# Designing a minibinder for peptide deformylase

The target is peptide deformylase from the Terrabacteria group.

Target sequence: MTVHRILQATDPRDEAVLRRKASRVRRFDDPALERLIADMLETMRAYQGVGLAAPQIGVLQRVIVAELPAEREGQEEKARRPRTFVLCNPEITALSQEQQVGEEGCLSLAGWYGEVARAQAVEVRFQDRHGRRKKMRAEGFLARVLQHEIDHLEGILFTDRVTDLSTLVRPAEEGEEAPALSPASRAA

Starting binder: MYIDAPRLQELLKRGGIRNPASLESLWDQIEMFARSPGLTEEEKKAYKKVLKEIEKIYKELEQ

Modelled complex:
């Protein structure tokens, strides 16, 4: 497993990759795909990510991962395992009419935050890491994460979806770069 | 997507996030991740600082 550099949309070379449409995953039960998934999960965790898309590590394939803490409801003790999601070739097949407004940040726009409206609930069709067809419904924060990560597969950044630009904040200007993402300061 | 607690604290202090819906969303996100197993004391403290900044804004909005 390897922690990869997160491509930054503020760098023109990285932006060119981040703006491309990712290709479908065609081979499953493939060591290369398994390595990609493992690297994506390791990279996401090293940067305190809640979601990651393969283009963000320079791989133009339709793979996303997400990881949320276990549900609080129905448990007395702290959750033991996070909820880990691995989706290949994901496609949103339904969007609720109800919207949610909330803050989004992106590992590829380190230090940026903006207010983004997303569907409150989505239905997503996808393939698991073995190529088996799956369908899931997500609501609330998980729905937000999935919509955000699927956008990356289309070359869409969250800043494209900020409608009120006064809510978009970025790192201080001139003389300051976007905060560097460094796994050495976190993962060791 | 990620949660950068020090950055969020900075933005909240500067008044960069004030919409009640966004604050509620952030509160729920931070409370969720603050209960994650294996957090360092520094991470727990960082999350608590974000929640405190949101509380300050709520009190200001009630005025």

All structures here are computed, and the effects on binding are estimates that no experiment has tested.

## The helices and their target contacts

What does L11M+F33M+E43F do to the starting binder, our first reference? The variant is expected to be a much weaker binder. Met11 keeps leucine's contacts, but Met33 loses those Phe33 made with target Leu68 and Phe141, and Phe43 cannot hydrogen-bond to target Gln48 as glutamate did. Any of the mutations could contribute.

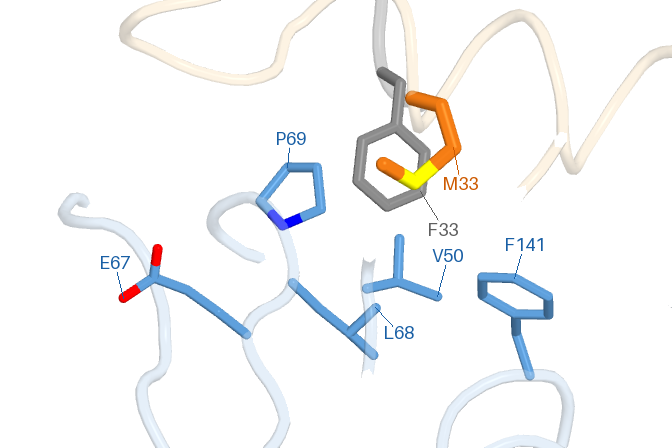
F33M near target Val50, Leu68, Pro69 and Phe141, with the old side chain gray, the new one orange and target residues blue. Only one of the repeated predictions is pictured each time, with dashes for its possible hydrogen bonds; the text goes by what most predictions agree on, which may be fewer bonds.

How does S22A+L26E+R35Q compare? Much weaker binding is expected, and the model finds no reliable placement. Alanine removes the Ser22 hydroxyl that bonded to target Glu115, while Glu26 puts an acid where leucine touched target Glu103, plausibly causing repulsion.

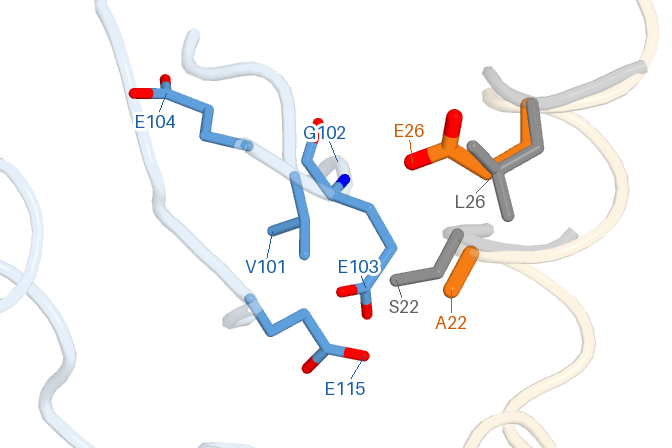
S22A and L26E, overlaid on the reference pose, near target Glu103 and Glu115.

What about S25K+F33N+R35M+E43Q? This variant should bind far more weakly, and its position is uncertain. Met35 removes a positive charge near target Arg72, but small, polar Asn33 seems a poor substitute for a ring resting on target Val50, Leu68, Pro69 and Phe141.

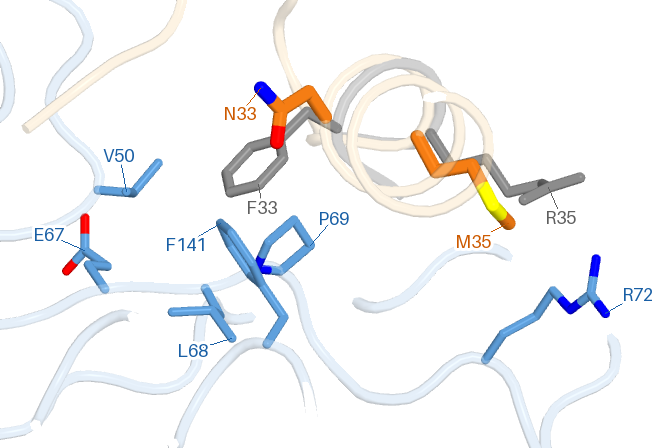
F33N and R35M, overlaid on the reference pose, near target Val50, Pro69, Arg72 and Phe141.

## The N-terminus and neighboring helices

What follows from Y2Q+D4N+I17V? The prediction is a much weaker binder. Gln2 gains a backbone hydrogen bond with target Gly105 but loses tyrosine's contact with target Cys106 and its bond to target Gly111. Asn4 and Val17 keep the old contacts, while binder Arg7 loses its hydrogen bonds to the target backbone.

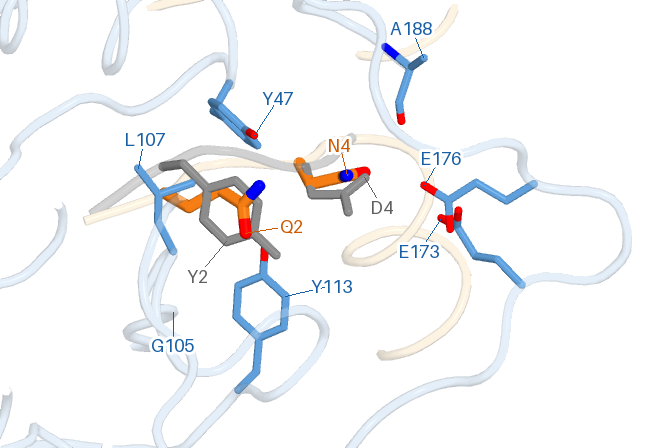
Y2Q and D4N near target Gly105, Leu107 and Tyr113.

How does R7V+I17F+S22A+R35E fare? Expected binding falls steeply. In the first helix, Val7 touches target Tyr113 and Pro171 but cannot make arginine's bonds to the backbone of target Gly111 and Arg170. Ala22 loses the bond to target Glu115, Phe17 adds contact with target Tyr113, and Glu35 only grazes target Arg72 despite their opposite charges.

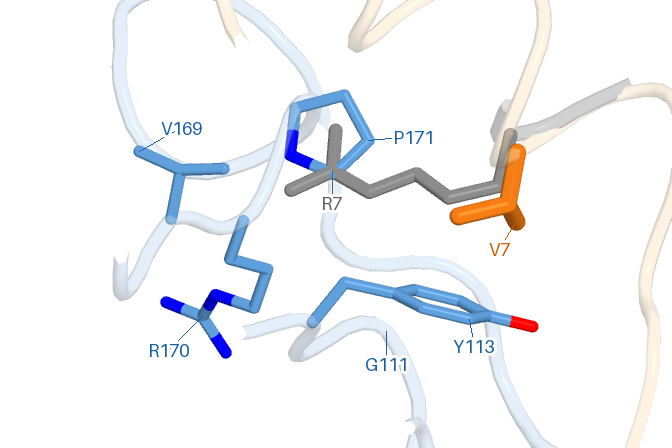
R7V near target Gly111, Tyr113, Arg170 and Pro171.

What is the effect of S22T+L26F+M32N+E43D? A far weaker binder is expected, with no dependable arrangement on the target. Thr22 and Phe26 add bulk beside target Glu103, and Asn32 replaces a nonpolar chain that lay against target Pro69 and Phe141. Crowding or lost packing could be responsible.

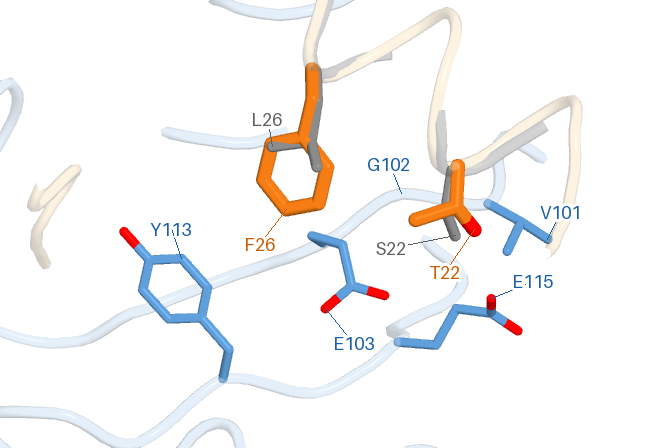
S22T and L26F, overlaid on the reference pose, near target Glu103 and Glu115.

Where does Y2R+R7K+L11M+R35Y lead? It is expected to be a much weaker binder, and it shifts on the target. Arg2 loses tyrosine's contacts with target Cys106 and Gly111, Lys7 lacks arginine's hydrogen bonds, and Met11 leaves target Tyr113 and Val169 for Glu103. The first helix appears to lose its footing.

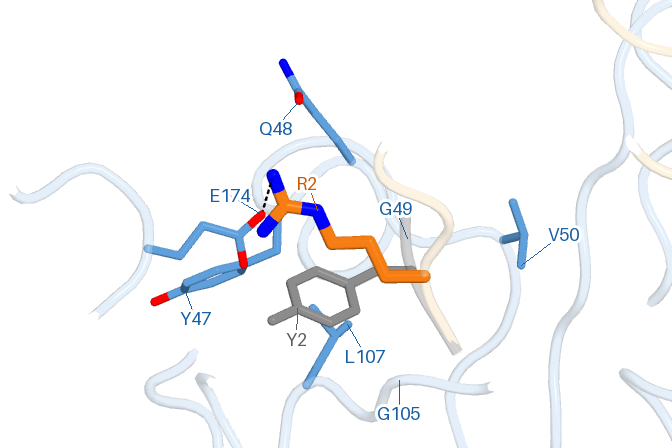
Y2R near target Gly49, Gly105 and Leu107.

What happens with M1S+Y2W+A21V+P37F? Predicted binding is far weaker, and no convincing pose emerges. Binder Met1 nestled among target Val50, Phe141, Val145 and His148, a space serine is probably too short to fill. Trp2 also adds bulk next door, whereas positions 21 and 37 had little contact to lose.

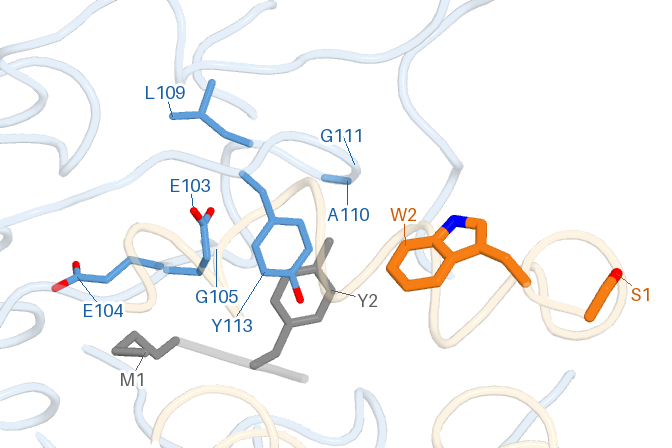
M1S and Y2W, overlaid on the reference pose, near target Glu104, Gly105 and Gly111.

And Y2L+L11I+I17V+F33Y? This variant is expected to bind much more weakly, with its placement unresolved. Leu2 lacks the hydroxyl for tyrosine's bond to target Gly111, and Tyr33 brings a hydroxyl to a nonpolar patch. Even modest mutations may disturb the fit when combined.

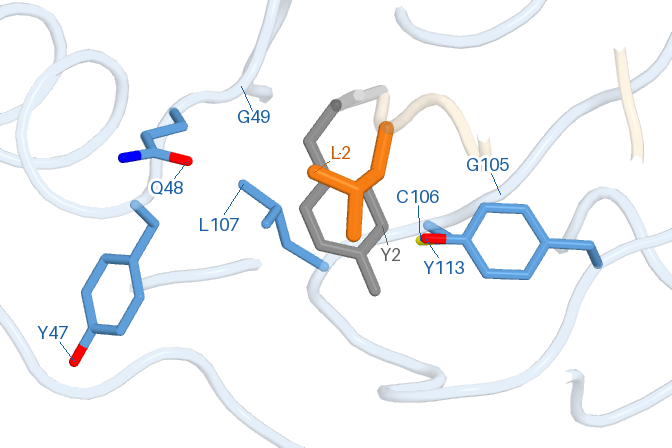
Y2L near target Gly105, Cys106 and Leu107.

## The first helix and adjoining loop

What does R14E do alone? It is expected to be a stronger binder and becomes the reference. Neither residue makes a lasting target contact, so the contacts do not explain the gain. The charge reversal may act at longer range or within the binder.

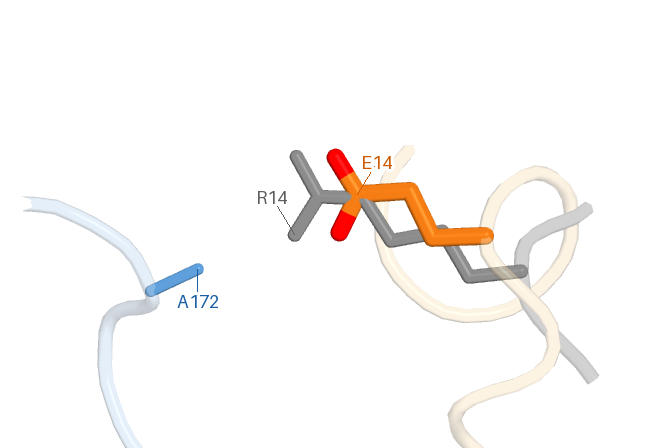
R14E near target Ala172.

How does L8R+G16A+L39E compare with this reference? Much weaker binding is expected, without a trustworthy pose. Arg8 introduces charge where leucine packed against target Tyr113, and Ala16 may restrict a loop that needs glycine's flexibility. Binder Leu39 had no persistent target contact.

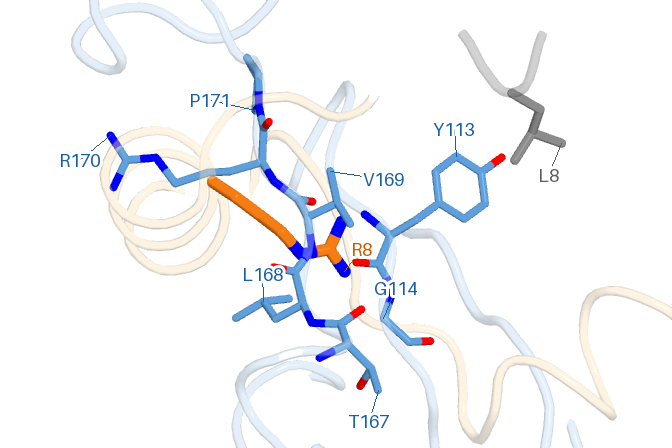
L8R, overlaid on the reference pose, near target Tyr113 and Val169.

## The second helix

What difference does S25T make? The variant is expected to be a far weaker binder. Threonine still touches target Gly102, but the hydrogen bond moves from the backbone of target Glu103 to that of Val101. Binder Ser22 loses contact with target Glu103, and binder Arg7 changes partners, suggesting that one methyl group unsettles this particular fit.

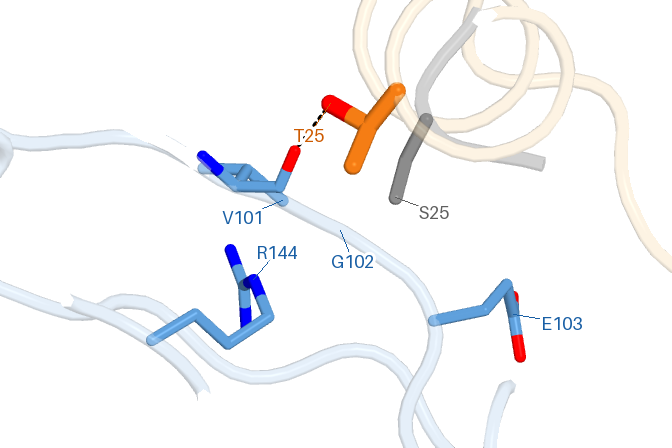
S25T near target Val101, Gly102 and Glu103.

Can F33I stand in for the aromatic ring? Binding is predicted to weaken sharply, and the model cannot place the variant with confidence. This lone mutation suggests that being nonpolar is not enough: covering target Val50, Leu68, Pro69 and Phe141 probably takes phenylalanine's shape.

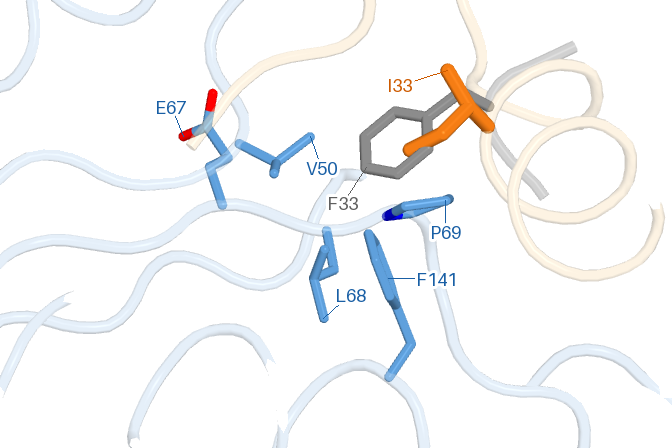
F33I near target Val50, Leu68, Pro69 and Phe141.

## The N-terminal segment, helices and loops

What comes of R7I+G16K+G38S? A stronger binder is expected, and these mutations join R14E in the reference. Ile7 gives up arginine's hydrogen bonds but packs against target Gly111, Tyr113 and Pro171. Lys16 reaches target Val169 and bonds to the backbone of target Arg170, perhaps taking over part of arginine's role. Ser38 has no stable contact, and no mutation can be credited alone.

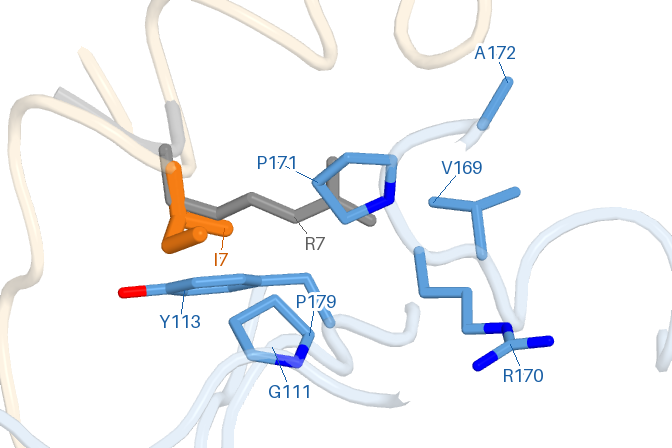
R7I near target Gly111, Tyr113 and Pro171.

How does Y2I+S25T+Q29N+R35F perform? It is expected to be a stronger binder and becomes the reference. Ile2 loses the bond to target Gly111 but adds packing on target Gln48 and Gly49 and a backbone bond with target Gly105. Thr25 lies along target Gln100, Val101 and Gly102, while Asn29 keeps contact with target Phe141 but drops glutamine's bond to target Glu103. Phe35 gains contact with target Arg72. S25T was unfavorable alone, so its effect may depend on its surroundings, or the other mutations may outweigh it.

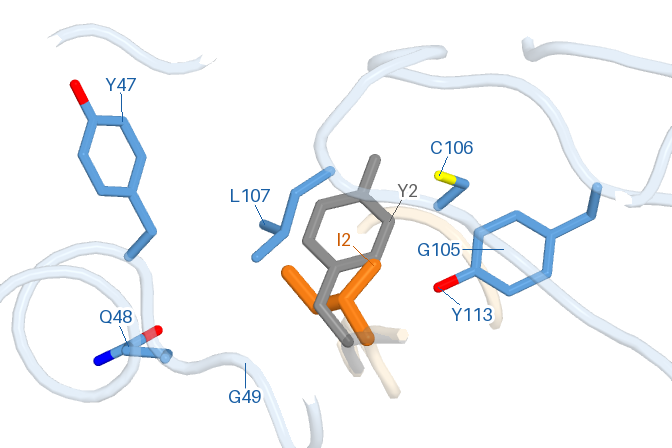
Y2I near target Gln48, Gly49, Gly105 and Leu107.

What does K16R+N19P+A21P+E31L do? Far weaker binding is expected, with no settled pose. Pro19 cannot make asparagine's hydrogen bond to target Glu115, and Leu31 cannot keep glutamate's salt bridge with target Arg72. The prolines may also distort the start of the second helix.

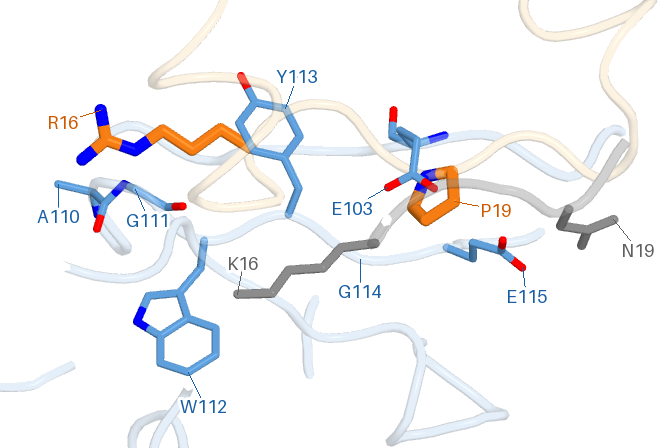
K16R and N19P, overlaid on the reference pose, near target Tyr113 and Glu115.

## What the target favors

The best design carries Y2I+R7I+R14E+G16K+S25T+Q29N+R35F+G38S and is expected to be a much stronger binder than the start.

Final binder: MIIDAPILQELLKEGKIRNPASLETLWDNIEMFAFSPSLTEEEKKAYKKVLKEIEKIYKELEQ

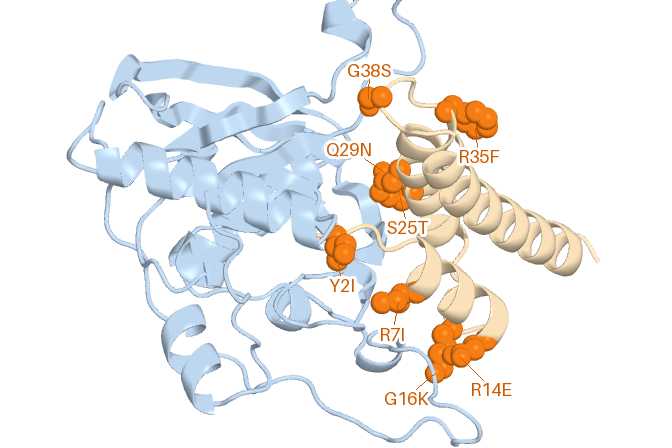
The final complex, with the target pale blue, the binder pale orange and the side chains that differ from the start as orange spheres.

The predictions favor an N-terminal anchor, with binder Met1 in the pocket by target Val50, Val145 and His148, and Ile2 against target Gly105 to Leu107. Variants with Gln, Arg, Trp or Leu at position 2 fared poorly, though all carried other mutations.

In the binder's first helix, they favor nonpolar Ile7, Leu8 and Leu11 around target Tyr113. Glu14 is preferred to arginine and touches target Pro171 and Ala172 in the final model, while binder Lys16 bonds to the backbone of target Arg170.

Around the second helix, they favor small polar side chains at binder positions 19 and 22 to bond with target Glu115, and Met32 and Phe33 to cover target Pro69 and Phe141. Binder Glu31 and Phe35 meet target Arg72.

The clearest predicted risks are replacing binder Phe33 and introducing S25T on its own. Combined mutations also suggest avoiding a short side chain at binder position 1, charge at 8 or 26, and proline at 19 or 21.